Substitutions in a minibinder against a Bacteroidota Rieske domain-containing protein

The target is a Rieske domain-containing protein from Bacteroidota.

Target sequence: MNKIVLILSLVAFLFNAGCKPDDIFTGDCFVPERNVNYTINMDLPEYFNLRNLGEYLELAGGNRGVYVIHDFDDNYVAIERTCTYRSDDSCAQVVLDPESLQLRCGSFDSKDDFVPCCGSAYSFNGSLLGGPSRCRLKTYRLSRQGNTLYIAN

Starting binder sequence: SMQELEAEYARLQAQYAAAAGNREEQIRLLRQMIPVLVQMFHLVPDPGSKEGKEIRAEIYKVARMLQKAKQ

Modelled complex:
């Protein structure tokens, strides 16, 4: 009788040892915070093309670079290039694909073939379209005054 | 679905045609047409297909109409 009670208590203790939250998704949806502060005067020659719909600009800074996109609805958006799936992976960066009108997690090789990192796809406004990611891309606050864009977090 | 998006786009096109001479209404309608076309485009399995290329061209056409109307 005492051995059966001790065995049942040990089994109950083992079942109650608890699950560790080792399956927490670090990197999923997490993007390191970086300060950004850009002023983009679209009257300047280097930025003039950004006034056209579907055009974009690549900026250094943020965590892995920033796209500024003149979306087809005539809105401007500033998007962090860090992919939101395993964002600490060295390849976790989105590239703009003008043919598919997407931001895609990966790179284009020398033949212009897409080489996926995780292969998540996002719209030009950063909304998730598909792939292993469960989160949209990080955006930065953007305001427009005339032909000048102000981007800061 | 693609069928629902195509029906919505056709309805917006008809309203746009009926709004001739009303610049603000035309701008409002063009702004509604673009997200519908973009959603349609993202549903096409191959963006390089004939269907994909046609929807992409329609996105740029409508976007240019919007930009011109706002001038």
């Amino acid at each position: 009788m005492n051995k059966i009670v001790l065995i049942l208590s040990l089994v109950a203790f083992l079942f109650n040892a608890g699950c560790k939250p080792d399956d927490i998704f670090t990197g999923d949806c997490f993007v390191p915070e970086r300060n950004v502060n850009y002023t983009i005067n679209m009257d300047l020659p280097e930025y003039f093309n950004l006034r056209n719909l579907g055009e974009y600009l690549e900026l250094a800074g943020g965590n892995r670079g920033v796209y500024v996109i003149h979306d087809f609805d005539d809105n401007y958006v500033a998007i962090e290039r860090t992919c939101t799936y395993r964002s600490d992976d060295s390849c976790a960066q989105v590239v703009l694909d003008p043919e598919s009108l997407q931001l895609r997690c990966g790179s284009f090789d020398s033949k212009d073939d897409f080489v996926p990192c995780c292969g998540s796809a996002y719209s030009f406004n950063g909304s998730l379209l598909g792939g292993p990611s469960r989160c949209r891309l990080k955006t930065y606050r953007l305001s427009r005054q005339g032909n000048t864009l102000y981007i800061a977090n | 679905s693609m069928q629902e998006l195509e029906a919505e786009y056709a309805r917006l096109q008809a309203q746009y045609a009926a709004a001739a001479g009303n610049r603000e209404e035309q701008i409002r309608l063009l702004r509604q047409m673009i997200p519908v076309l973009v959603q349609m485009f993202h549903l096409v399995p191959d963006p390089g297909s004939k269907e994909g290329k046609e929807i992409r061209a329609e996105i740029y056409k409508v976007a240019r109409m919007l930009q011109k109307a706002k001038q």

All structures and binding effects described here are computed, not measured.

The first mutant carries F41R in helix 2 of the starting design, which serves as the initial reference. Binder F41 rests against target S100 and L101. The mutant is a poorer predicted binder. Arginine keeps both contacts and adds a hydrogen bond to the target's E99 backbone, which suggests that a nonpolar ring beside L101 is worth more than the added bond.

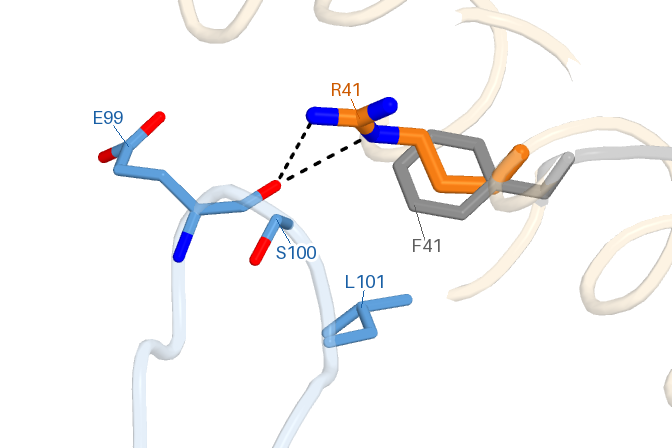
F41R beside target E99, S100 and L101, with the old side chain gray, the new one orange and target residues blue. The close-ups each come from a single predicted structure, whose polar contacts are dashed; a bond that most other predictions lack is treated as absent in the text.

H42V, Y60L and Q67T together replace side chains that touch target L101 and L129, F72, and L53, respectively. The calculation disfavors the combination. T67 hydrogen-bonds to target N52 and the R51 backbone, but V42 and L60 make no lasting contact. Losing the two rings may outweigh the new bonds, although the effects cannot be separated.

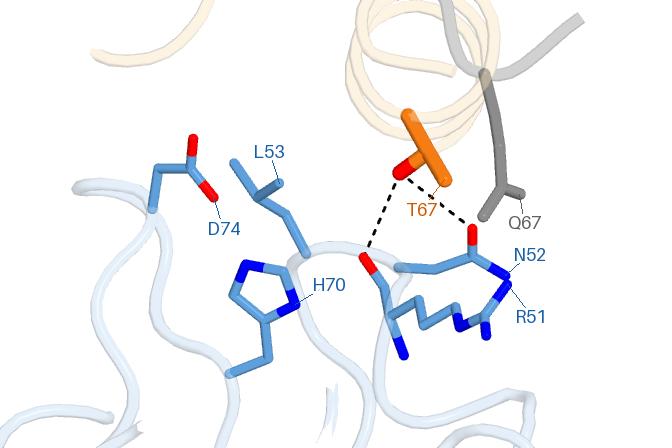
Q67T with target R51, N52, L53, H70 and D74.

The next mutant combines Y60W, L66A and K70R in helix 3. Binder Y60 lies against target F72, L66 grazes target D73, and K70 forms a salt bridge with target D74. Predicted binding is much poorer. W60 reaches target G54, F72 and L101, but A66 makes no steady contact, R70 fails to keep the salt bridge, and binder Q67 leaves target L53. The broader tryptophan contact apparently cannot offset these losses, or is itself a poor fit.

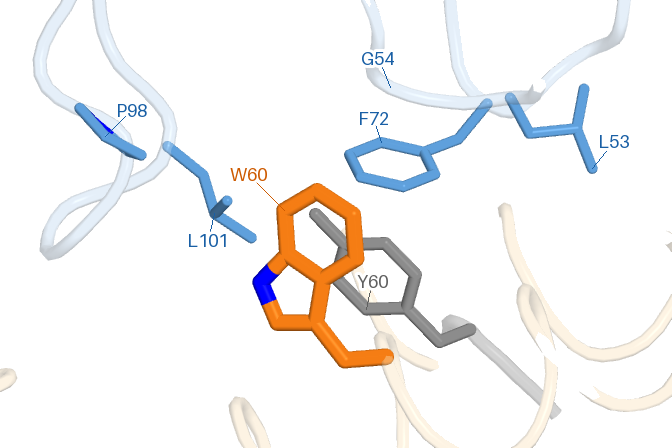
Y60W among target L53, G54, F72, P98 and L101.

I34Y replaces a helix 2 isoleucine that sits against target F72. This substitution is strongly disfavored by the calculation. Tyrosine touches target F72 and D73, while binder P47 loses target S100 and binder Q67 trades target L53 for a hydrogen bond to N52. These distant changes suggest that the larger ring shifts how the binder sits.

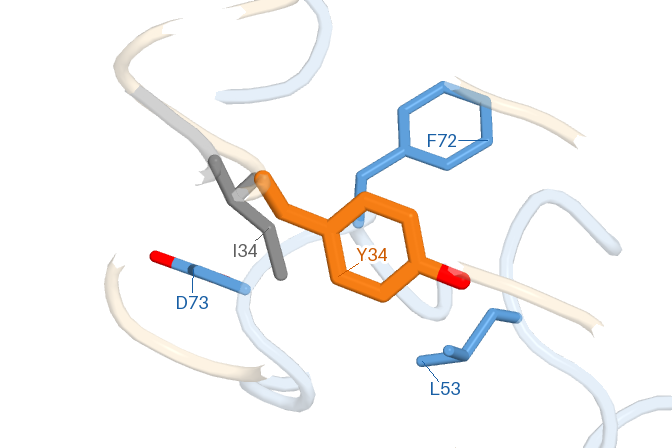
I34Y near target L53, F72 and D73.

H42F, Y60P and Q67M again alter the side chains facing target L101 and L129, F72, and L53. The result is a poorer predicted binder. F42 adds target Q102 to the histidine's partners and M67 moves to target R51, but P60 has no stable partner. Proline also tends to disrupt helices, making it a plausible but unisolated cause.

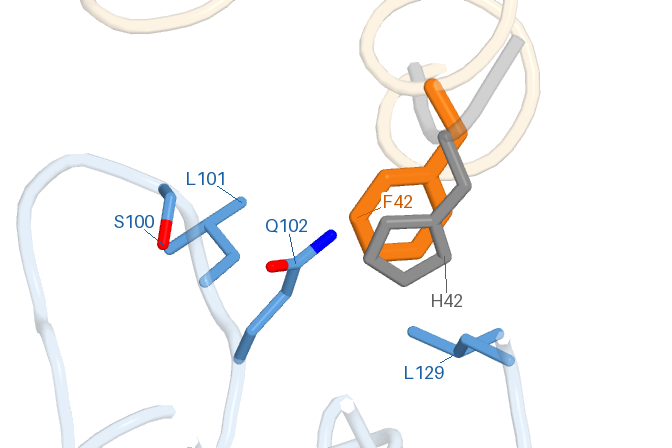
H42F with target S100, L101, Q102 and L129.

F41Y, H42I and Y60W change ring-bearing residues that together cover target S100, L101, L129 and F72. The calculation heavily disfavors this mutant. It yields no reliable bound arrangement, so new contacts cannot be assigned and no single substitution can be blamed.

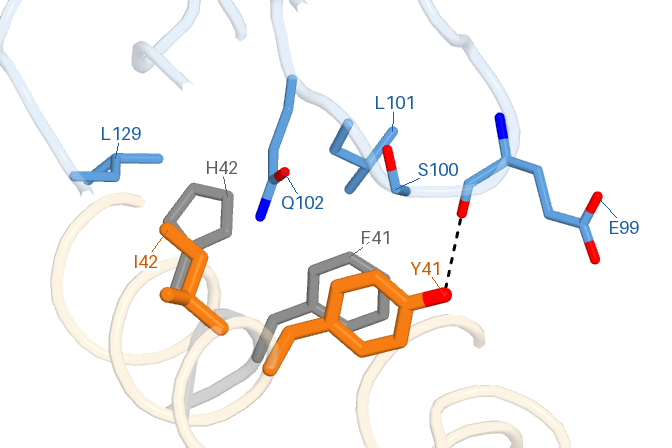
F41Y and H42I with target E99, S100, L101, Q102 and L129.

P47E changes a binder loop proline that touches target S100. Predicted binding is essentially unchanged, and the starting design remains the reference. Glutamate keeps the S100 contact while lying near the like-charged target D97, so the position appears fairly tolerant.

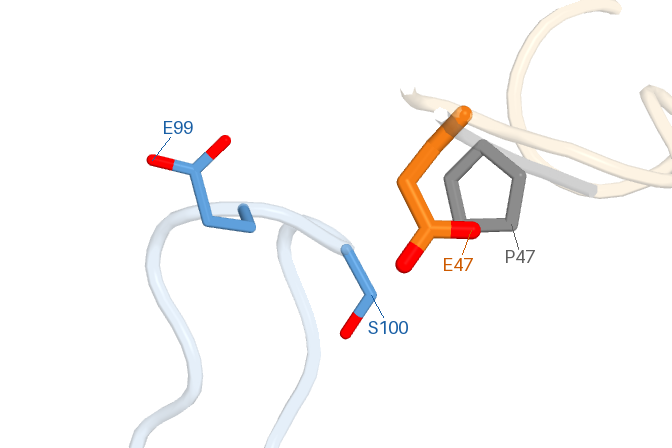
P47E beside target E99 and S100.

R64V replaces a helix 3 arginine that only brushes target L53. The calculation has no clear preference, and the substitution is not kept. Valine makes the same marginal contact, consistent with a position that contributes little to the interface.

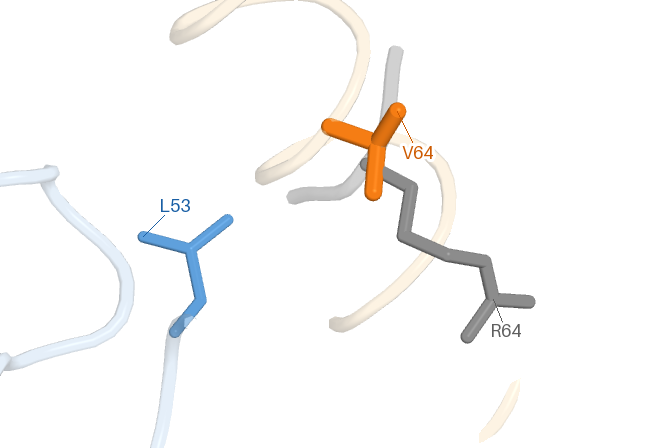
R64V next to target L53.

R56K alters a helix 3 residue that hydrogen-bonds to the backbone of target P98. This mutant is a better predicted binder and becomes the reference. Lysine bonds to the backbones of both P98 and E99 and lies against target L101. In this setting, its compact amine probably fits the target loop's carbonyl oxygens well while its carbon chain covers the leucine.

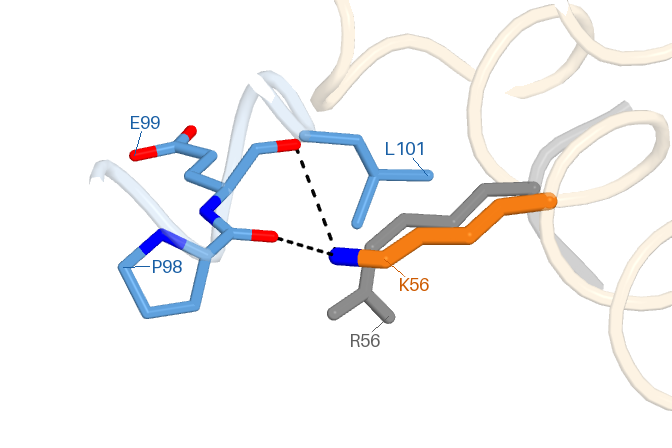
R56K with target P98, E99 and L101.

On the new reference, F41H replaces the phenyl ring that meets target S100 and L101. The calculation disfavors it. Histidine keeps both partners, so the contacts alone do not explain the result. As with F41R, a more polar side chain may be less suited to the leucine surface.

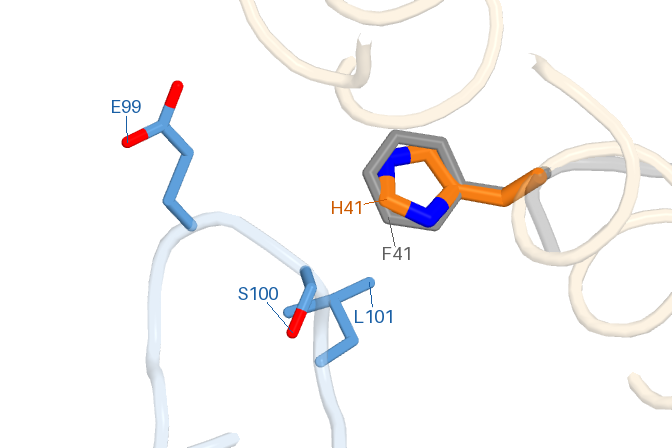
F41H beside target E99, S100 and L101.

E51Q, K56R and Q67D are combined in helix 3. Binder E51 has no steady target contact, K56 engages target P98, E99 and L101, and Q67 touches target L53 and hydrogen-bonds to target D74. The mutant is favored by the calculation, and all three substitutions pass into the reference. The restored R56 forms a salt bridge and a backbone hydrogen bond with target E99 and still touches L101. D67 meets target N52 and accepts a hydrogen bond from the L53 backbone, while Q51 stays out of contact. Elsewhere, binder R31 gains a salt bridge to target D74, and binder V38 settles against target F72. The new polar pairings may explain the gain, but no one substitution can be credited.

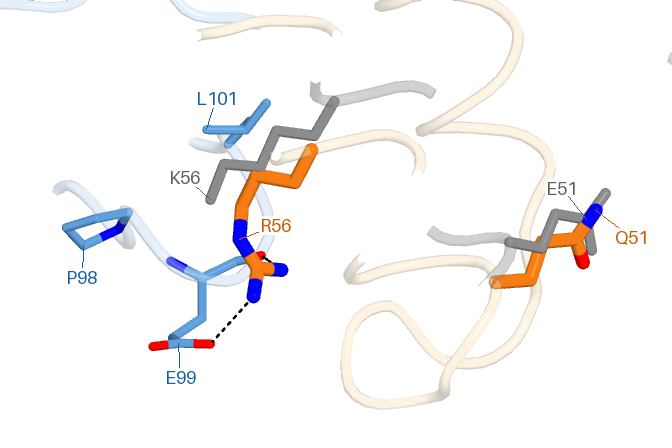
K56R and E51Q with target P98, E99 and L101.

V38R, F41K and R56H replace residues that contact target F72, S100 and L101, and E99 and L101, respectively. The mutant is a far poorer predicted binder and cannot be placed on the target with confidence. Putting charges against nonpolar surfaces and removing the arginine that pairs with E99 could each contribute.

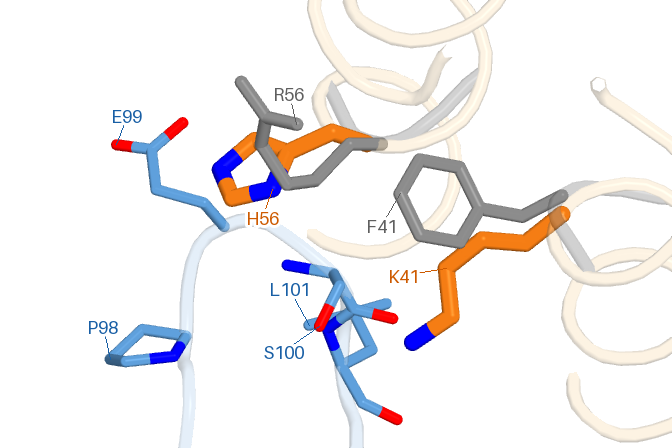
R56H and F41K, overlaid on the reference's pose, with target P98, E99, S100 and L101.

I59R changes a helix 3 isoleucine that abuts target F72. The calculation strongly disfavors it, and no dependable binding geometry emerges. Because this substitution acts alone, it suggests that the space beside F72 cannot accommodate a long, charged side chain at this position.

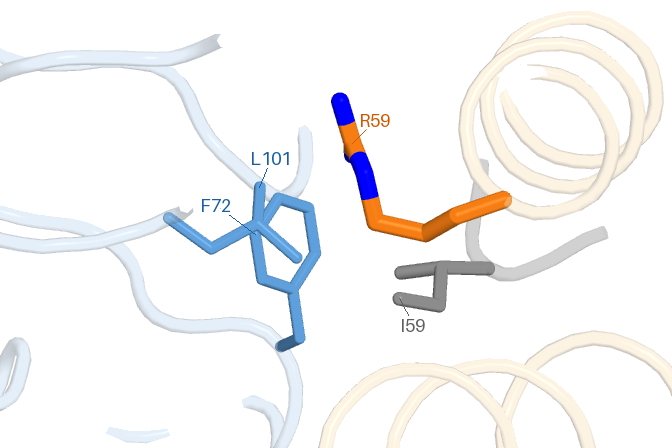
I59R with target F72 and L101.

I34L exchanges another isoleucine touching target F72 for its isomer. A better predicted binder results, and L34 joins the reference. Leucine has the same partner, so the contacts do not explain the gain. Moving the branch point farther from the backbone may improve the fit to the ring, and leucine also suits a helix better.

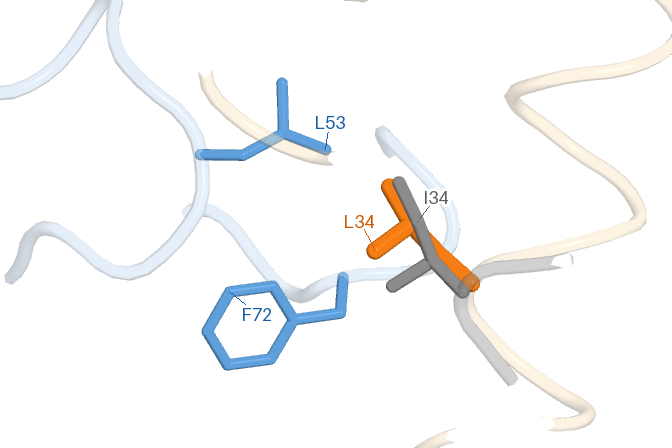
I34L near target L53 and F72.

I59M replaces an isoleucine that now touches both target F72 and L101. This mutant is disfavored by the calculation. Methionine retains both partners, but binder R31, P35 and H42 lose their packing against target D74, D73 and L101, respectively. The longer, more flexible chain may seat the binder less precisely.

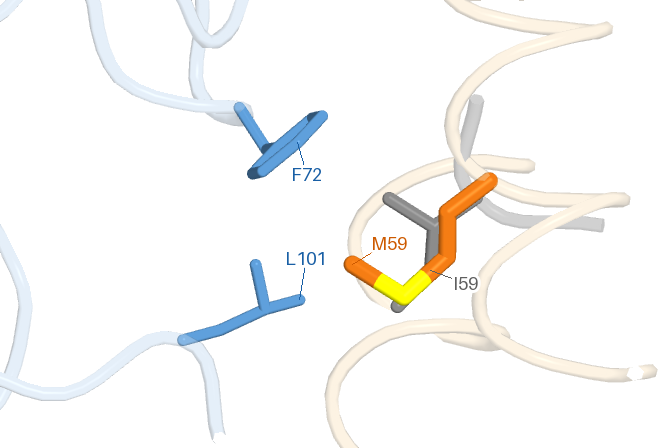
I59M beside target F72 and L101.

I59T, Y60F and D67T are made together. Binder I59 and Y60 both contact target F72 and L101, while D67 meets target N52 and the L53 backbone. Predicted binding is poorer. F60 keeps both partners, but T59 loses L101, and T67 only skims N52 and L53, without the backbone hydrogen bond. Either loss could account for the decline, and the missing tyrosine hydroxyl cannot be excluded.

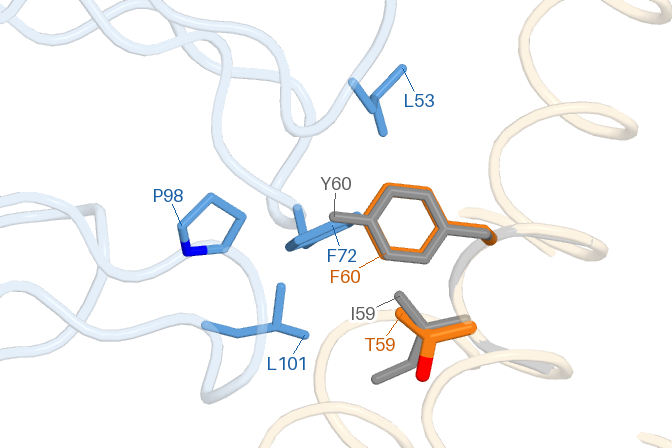
Y60F and I59T with target L53, F72, P98 and L101.

L34Y replaces the leucine lying against target F72. The mutant is a much poorer predicted binder, and the reference stands. Tyrosine touches target L53 as well as F72, but binder P35 and L66 lose target D73 and D74, respectively. As with I34Y, the ring seems to gain a local contact by displacing other parts of the interface.

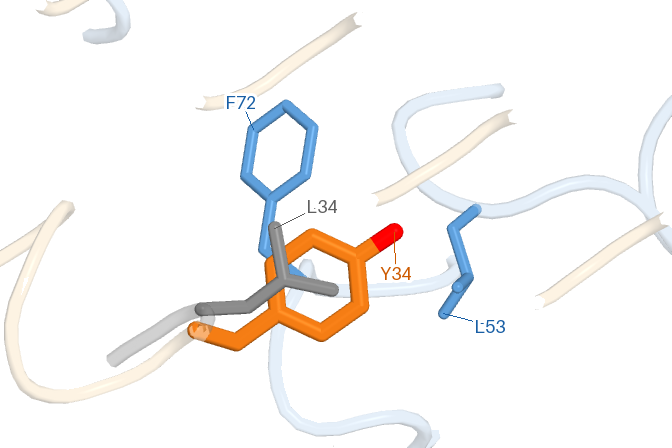
L34Y near target L53 and F72.

The best design carries I34L, E51Q and Q67D, with position 56 returned to its original arginine. It is a far better predicted binder than the starting design, and its interface is modelled with confidence.

Final binder sequence: SMQELEAEYARLQAQYAAAAGNREEQIRLLRQMLPVLVQMFHLVPDPGSKQGKEIRAEIYKVARMLDKAKQ

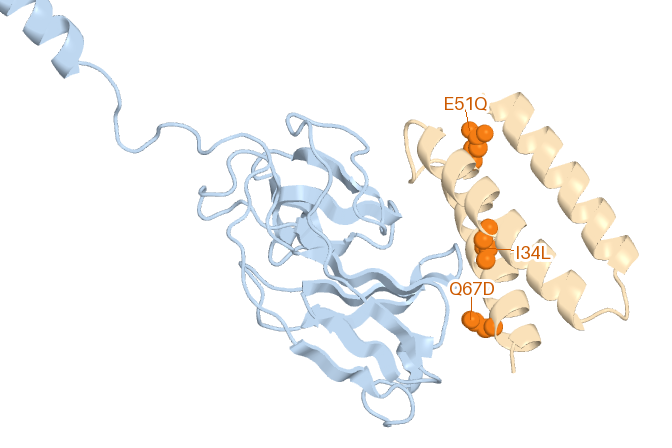
The final complex, with the target pale blue, the binder pale orange and side chains that differ from the start as orange spheres.

The predictions favor a binder that covers target F72 and L101 with closely fitted, largely nonpolar side chains from helices 2 and 3. Binder L34, V38, I59, Y60 and A63 surround F72, while F41, H42, I59 and Y60 cover L101. Single substitutions support leucine at 34, phenylalanine at 41 and isoleucine at 59. The case for keeping V38, H42 and Y60 rests only on combined mutants.

Around this core, the favored design has positive side chains at 31 and 70 paired with target D74, an aspartate at 67 bonded to the target's L53 backbone, and a basic residue at 56 facing target E99. Lysine is preferred at 56 in the starting background, although arginine serves in the best design. Binder positions 47 and 64 each tolerate the one substitution tried. The calculation argues against tyrosine at 34, polar or charged replacements at 41, and longer or charged side chains at 59, and it tends not to reward a new contact that comes at the expense of existing ones.